Sequence changes in a minibinder modelled against a bacterial thioredoxin

Target, a bacterial thiol reductase thioredoxin: MDINRQYAAREPSRAEIDALTEPLVLEFGAPWCGYCREMQPLLEAALSNYSGVRHLKIEDGKGRRLGRLFGVKLWPTLIFMRNGEEMERLVRPDSAESIGAAMKKAFVPA

Starting binder, 80 residues: GEEEEENLTDSEREFIYLLKRMVAFRKAGDFEGARRFLEANGMNRKMIRNFAQAIRRYAEDEGDVKAMRAYEFIMEMLRQ

Modelled complex:
């Protein structure tokens, strides 16, 4: 399990995100956000059931572009991507089960 | 201004709210009240330091003296 507990040092461009071909979970938040703190163990639990899923932890806020490009309004937001395409998103998820369901829907073909 | 507030995300509005509360605690000189308020908003000591750094960056970008004083107040609070 390769979950990131620290926000990325550099914000990826949208093009860099779109070029990733792996199943991807984008996490948007802020290092002072209490809801983000509460979500972290839920995300870790859900990711523990998967291998081969990449996780990027991205700080959002004033002066940050990527969250704006994805239309992030509330922290934390999880965006589930496959081959540059957004498959699902969750806003302020409150259970590992809901995150796991979104991952299944996004990463496991029907 | 007012137009800028209309363009803020919900989470950015939360940041401004928390900052305004720190400005008020600073005016009152109330370190313990400020600490309890931030903890009630889900922040531990490391997160409070991160919040202060976000305030400093905001204050520098906006030229906001009151926000800069709130940053200084929080850093002093953490030394208590």
């Amino acid at each position: 399990m390769d979950i990131n507990r620290q926000y990325a040092a550099r914000e990826p461009s949208r093009a860099e995100i779109d070029a990733l071909t792996e199943p991807l979970v984008l996490e948007f938040g802020a290092p002072w956000c209490g809801y983000c703190r509460e979500m972290q163990p839920l995300l870790e639990a859900a990711l523990s059931n998967y291998s081969g899923v990449r996780h990027l932890k991205i700080e959002d806020g004033k002066g940050r572009r990527l969250g704006r490009l994805f239309g992030v309004k509330l922290w934390p937001t999880l965006i589930f991507m496959r081959n540059g395409e957004e498959m699902e998103r969750l806003v302020r998820p409150d259970s590992a089960e809901s995150i796991g369901a979104a991952m299944k829907k996004a990463f496991v073909p029907a | 201004g007012e137009e800028e507030e209309e363009n803020l995300t919900d989470s950015e509005r939360e940041f401004i709210y928390l900052l305004k509360r720190m400005v008020a605690f600073r005016k009152a000189g109330d370190f313990e009240g400020a600490r309890r308020f931030l903890e009630a908003n889900g922040m531990n000591r490391k997160m409070i330091r991160n919040f202060a750094q976000a305030i400093r960056r905001y204050a520098e970008d906006e030229g906001d003296v009151k926000a800069m004083r709130a940053y200084e107040f929080i850093m002093e609070m953490l030394r208590q």

The site lay mostly on target loops, including P31, W32, C33, K62, K73, L74, W75 and R92, with R37 and R68 contributed by helices. In the starting model, binder residues 9 to 11, at the entrance to helix 1, ran alongside target K73 to W75. Binder F15, L18, M43, M47 and F51 gathered around target W32, while binder E12, E14 and E62 formed salt bridges with target R68, R92 and K62, respectively. All structures and outcomes described here are computed predictions, and none has been checked by experiment. Each trial was compared with the baseline, the best design up to that point.

Trial 1. T9D and E62M together were expected to reduce affinity sharply. In the baseline, binder T9, in the loop before helix 1, rested against target K73, and binder E62 in helix 3 paired with target K62. Methionine cannot form that salt bridge, and aspartate lacks threonine's methyl group for packing. The variant had no reliable placement on the target, and the effects of the two mutations could not be separated.

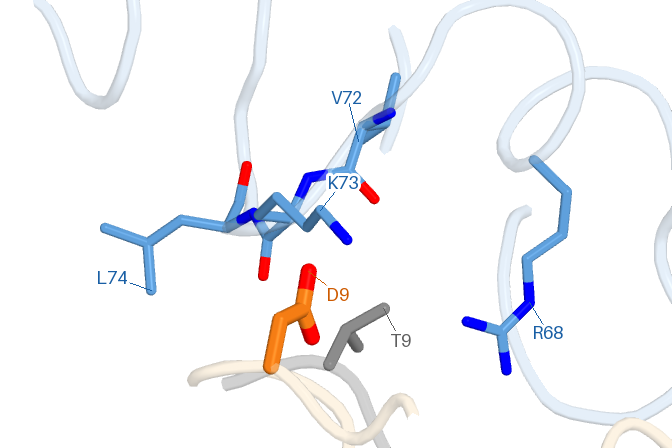
T9D near target R68, V72, K73 and L74, with the variant laid onto the earlier pose; in close-ups the old side chain is gray, the new one orange and target residues blue. These views use one predicted model apiece and draw its polar contacts as dashes; some don't hold up in repeat predictions, and the text doesn't count them.

Trial 2. E12S with G42A scored far below the baseline. Binder E12 in helix 1 had formed a salt bridge with target R68 and a hydrogen bond to the backbone of target K62, while the backbone of binder G42, in a loop, bonded to target R37. Serine is short and uncharged, and alanine disfavors some loop conformations open to glycine. Either could explain why the model no longer settled on a pose.

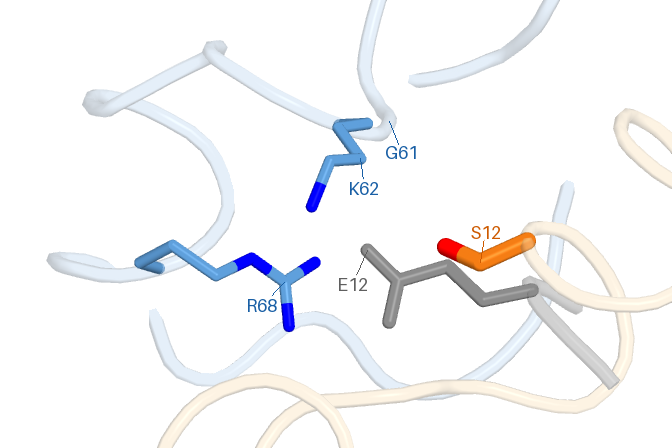
E12S beside target G61, K62 and R68.

Trial 3. N7Y and S11I made the binder much less likely to bind, by the model. Binder N7, a loop residue, had only grazed target R68. Binder S11 was closely engaged, bonding backbone to backbone with target K73, hydrogen bonding to the backbone of target W75 and packing on that tryptophan. Isoleucine has no hydroxyl and may have crowded this polar spot, although the tyrosine could also have contributed. No dependable complex emerged.

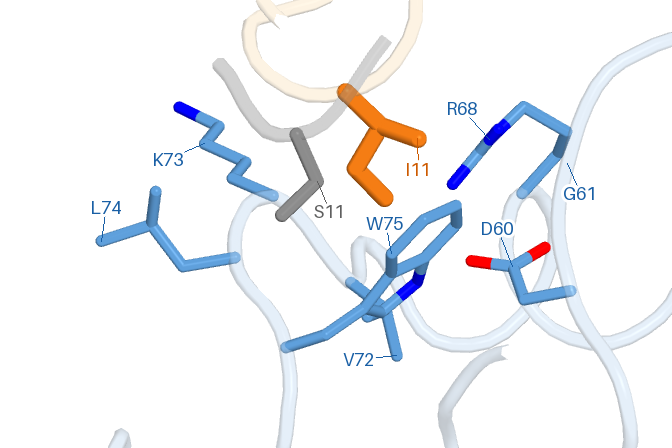
S11I among target D60, G61, R68, V72, K73, L74 and W75.

Trial 4. E5D gave a predicted gain and became the new baseline. This position, in the binder's N-terminal loop, made no lasting contact with the target either before or after the change. The mutation kept the negative charge on a shorter side chain, and the contacts did not explain the improvement.

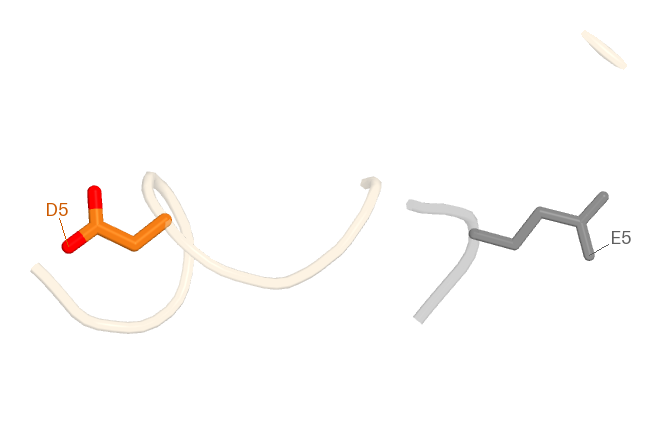
E5D, with the old binder laid onto the new pose and no target residue near enough to draw.

Trial 5. E12D combined with N50A scored above the baseline, and both were carried forward. Binder D12 retained the salt bridge with target R68, so the shorter acid still reached. In helix 3, binder A50 still packed on target P31 but gave up the asparagine's hydrogen bond to its backbone, and binder S11 lost a contact with target L74. That hydrogen bond was evidently dispensable in this combination, but neither mutation could be credited alone.

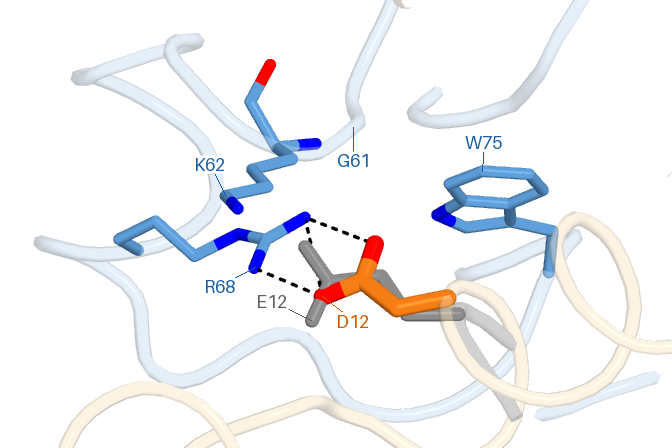
E12D with target G61, K62, R68 and W75.

Trial 6. F15G produced a large predicted loss. Binder F15 in helix 1 had packed on target W32, and without it the binder could not be positioned with any certainty. Glycine removes the ring that helped cover the tryptophan and also tends to destabilize helices, so both the interface and its supporting helix may have suffered.

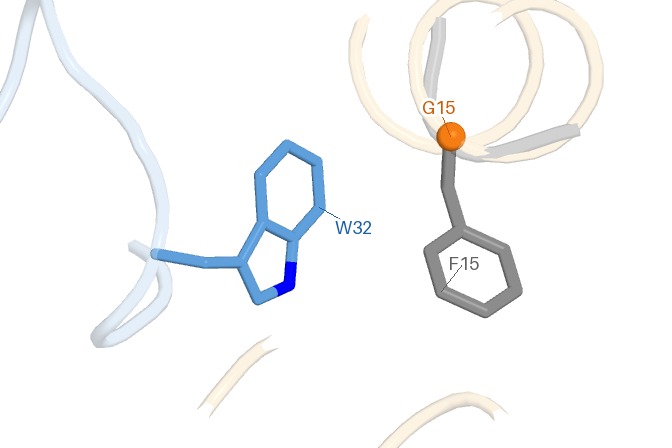
F15G next to target W32, with the variant laid onto the earlier pose.

Trial 7. A54R left predicted binding about the same and was not kept. Binder A54 in helix 3 had only brushed target W32, and the arginine made similarly marginal contact with target W32 and K62. The position appeared to have room for a long, charged side chain without offering it a useful partner.

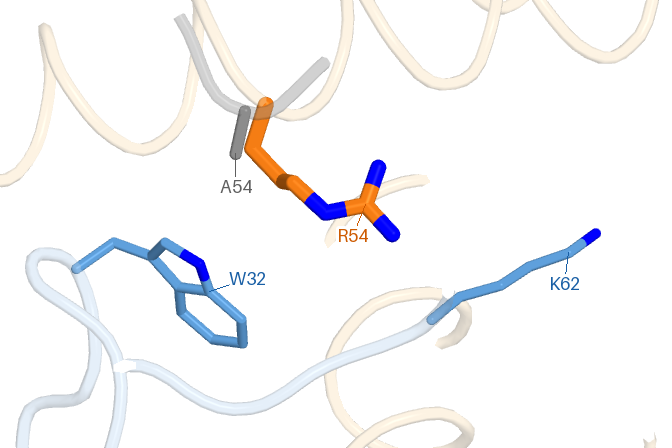
A54R near target W32 and K62.

Trial 8. D10K was expected to reduce affinity greatly. Binder D10, at the start of helix 1, had shared a backbone hydrogen bond with target K73. Lysine could in principle make the same bond, yet the variant yielded no trustworthy pose. Charge reversal was a plausible cause, since target K73 and R92 lie nearby and a positive residue is also unfavorable at the N-terminal end of a helix.

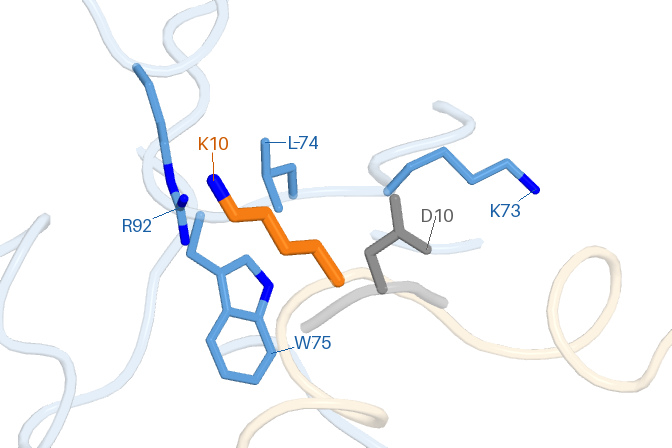
D10K near target K73, L74, W75 and R92, with the variant laid onto the earlier pose.

Trial 9. S11N with N44T fell far below the baseline in the model. Binder S11 had been hydrogen bonded to the backbone of target K73 and W75, and binder N44, in the loop before helix 3, had leaned on target R37. The variant's placement was too uncertain to assign new contacts. Asparagine is polar but larger than serine and may have fitted poorly, though a contribution from the branched threonine could not be excluded.

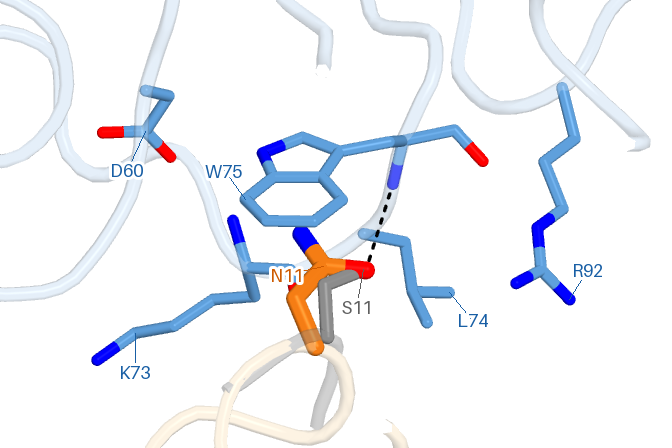
S11N among target D60, K73, L74, W75 and R92.

Trial 10. D10E was expected to enhance affinity and was adopted into the baseline. Binder E10 preserved the backbone hydrogen bond with target K73 and added packing on target L74. The extra methylene probably supplied the reach for this contact. Lysine is long too, so the contrast with trial 8 suggested that length helped only when the charge was suitable.

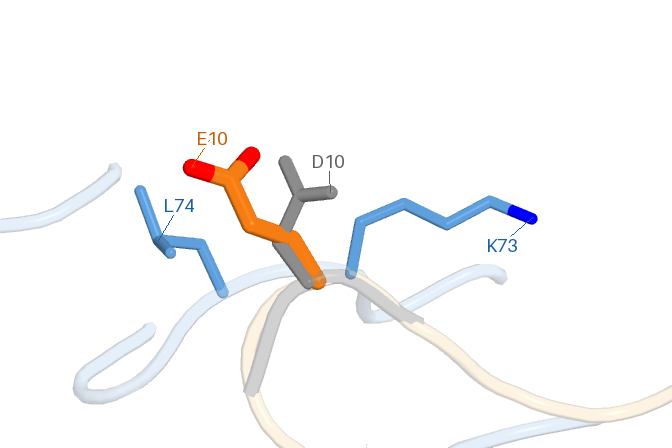
D10E beside target K73 and L74.

Trial 11. S11N paired with A50I led to a large predicted loss. The pose shifted. Binder N11 still bonded to the backbone of target K73 and packed on target W75, but lost the serine's hydrogen bond to W75 and its packing on target L74. Binder T9 left target R68 and K73, and binder E10 lost its backbone bond. Meanwhile, binder I50 touched target Y7 and E59 as well as P31, binder M43 and M47 reached target P31, and binder A54 met target W32. The added packing apparently did not make up for loosening the start of helix 1, and either larger side chain could have driven the shift.

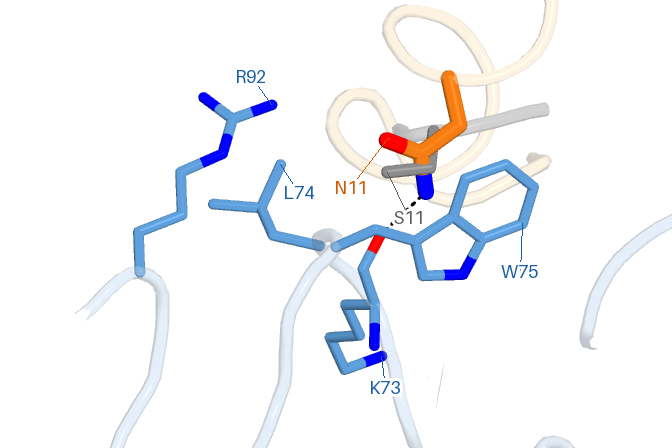
S11N with target K73, L74, W75 and R92.

Trial 12. With N44W, M47D and A50F, the design was far less likely to bind, by the model. In the baseline, binder N44 lay at the fringe of target R37, binder M47 in helix 3 packed on target W32 and R37, and binder A50 sat against target P31. Aspartate put a charge where a flexible nonpolar chain had covered the tryptophan, and the two aromatic rings added considerable bulk. No credible pose was found, and any of the three could have been responsible.

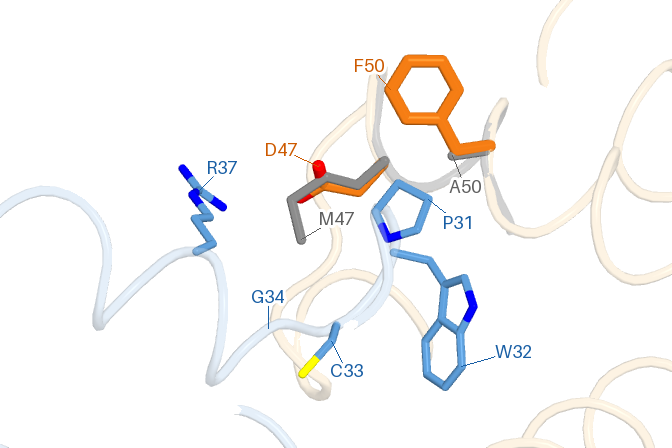
M47D and A50F near target P31, W32, C33, G34 and R37, with the variant laid onto the earlier pose.

Trial 13. E2W, I16M and R57K jointly brought a predicted gain, and all three entered the baseline. In the N-terminal loop, binder W2 packed on target K62, whereas the glutamate had made no persistent contact. Binder D5 gained a salt bridge to that lysine, and binder E62 lost its own. Position 16 in helix 1 stayed off the target, and binder K57 in helix 3 gave up the arginine's salt bridge with target E59. An indole ring can lie favorably along a lysine side chain, which made W2 a plausible contributor, although this trial did not isolate it.

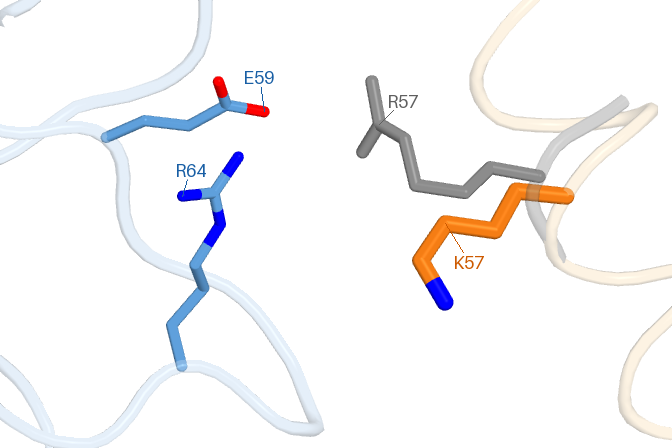
R57K near target E59 and R64.

Trial 14. L18H scored below the baseline. Binder L18 in helix 1 had packed on target W32, whereas the histidine made no stable contact with the target. The more polar, flat imidazole was probably a poor substitute for leucine in the nonpolar cluster around the tryptophan.

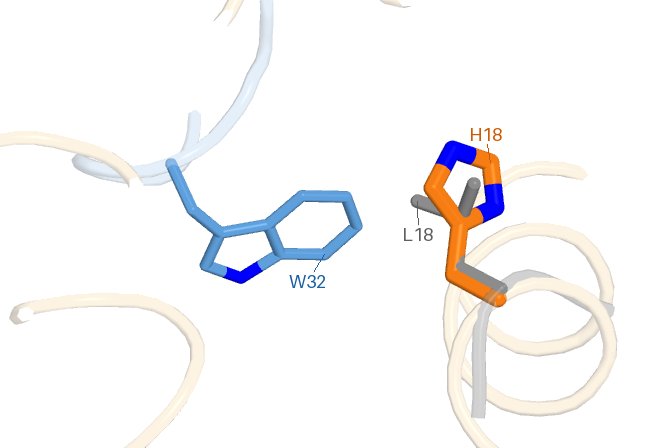
L18H beside target W32.

Trial 15. F25Y made no clear difference to predicted binding, and the baseline was retained. Neither residue at this helix 1 position engaged the target consistently, so the added hydroxyl seemed to have nothing to gain or disturb at the interface.

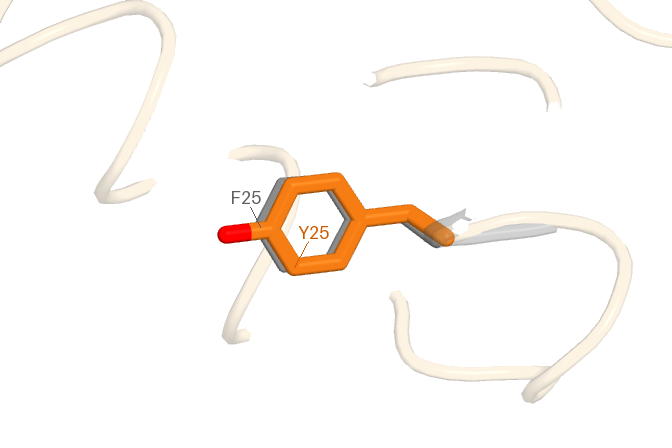
F25Y, with no target residue near enough to draw.

Trial 16. W2E together with L18H was expected to reduce affinity substantially. Binder position 2 lost its packing on target K62, and position 18 again lost target W32. Binder E62 replaced D5 as the salt bridge partner of target K62, and binder M47 lost contact with target C33. The drop exceeded that for L18H alone, suggesting that removing the tryptophan carried a cost of its own.

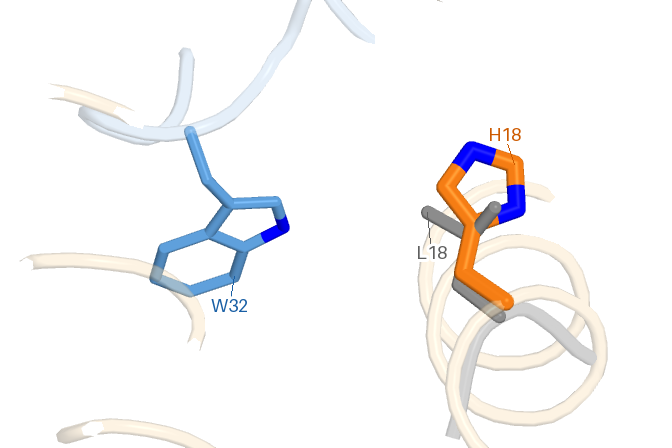
L18H and the neighboring target W32.

Trial 17. W2Q resulted in a predicted loss. Binder Q2 did not maintain the tryptophan's packing on target K62, and the return of the salt bridge between binder E62 and that lysine did not compensate. Because glutamine is neutral and was the only change, the result pointed to the value of the large ring itself, beyond simply removing the original negative charge.

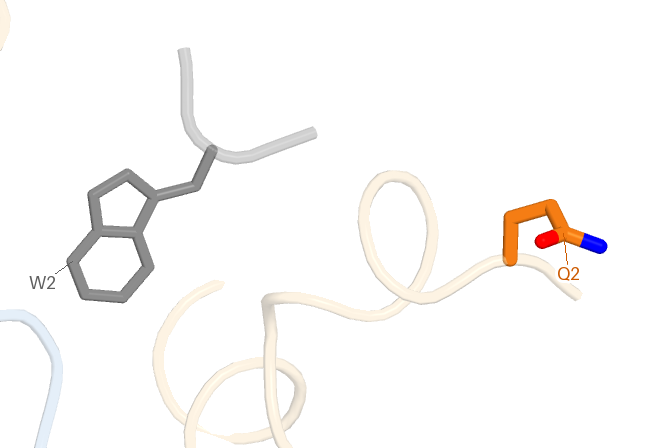
W2Q, with the old binder laid onto the new pose and no target residue near enough to draw.

Trial 18. E60I scored level with the baseline and was not adopted. This helix 3 position had no sustained target contact as either glutamate or isoleucine, so the added nonpolar surface apparently found nothing on the target to pack against.

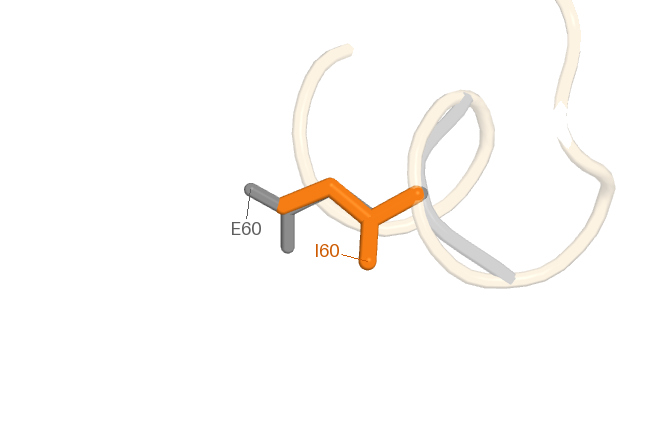
E60I, with no target residue near enough to draw.

The best design overall was that of trial 13, which carried E2W, E5D, D10E, E12D, I16M, N50A and R57K. It scored far above the starting binder, and its interface was modelled with confidence.

Final binder: GWEEDENLTESDREFMYLLKRMVAFRKAGDFEGARRFLEANGMNRKMIRAFAQAIRKYAEDEGDVKAMRAYEFIMEMLRQ

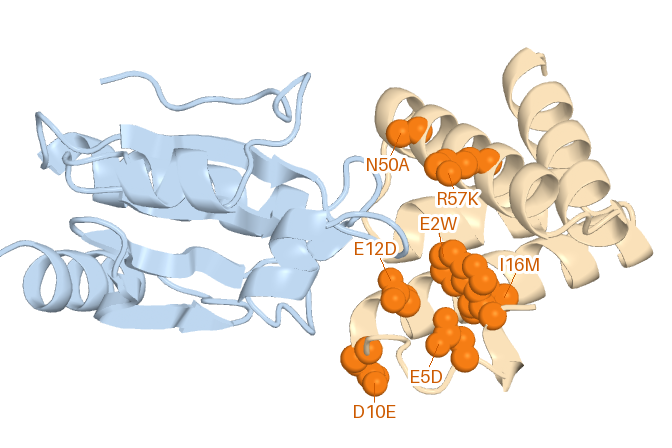
The final complex, with the target pale blue, the binder pale orange and side chains that differ from the start shown as orange spheres.

The predictions favored a binder that covered target W32 with nonpolar side chains and held closely to the backbone of target K73 to W75. Around W32, the best-supported choices were binder F15 and L18, accompanied by M43, M47 and F51, with a small A50 against target P31. Along the backbone segment, the model preferred glutamate at binder position 10, which also reached target L74. Every replacement of binder S11 fared badly, although none was tested alone.

The target's basic residues were met by binder D12 at R68, E14 at R92 and D5 at K62, with the aromatic W2 also favored against K62, and binder G42 and N44 lay against target R37. The predictions argued against a positive charge at binder position 10, glycine at 15, histidine at 18 and a smaller polar residue at 2. Less certainly, because they came in combinations, they discouraged bulk at positions 11 and 50, an acid at 47 and loss of the acid at 12. The substitutions tried at positions 25, 54 and 60 offered no predicted benefit.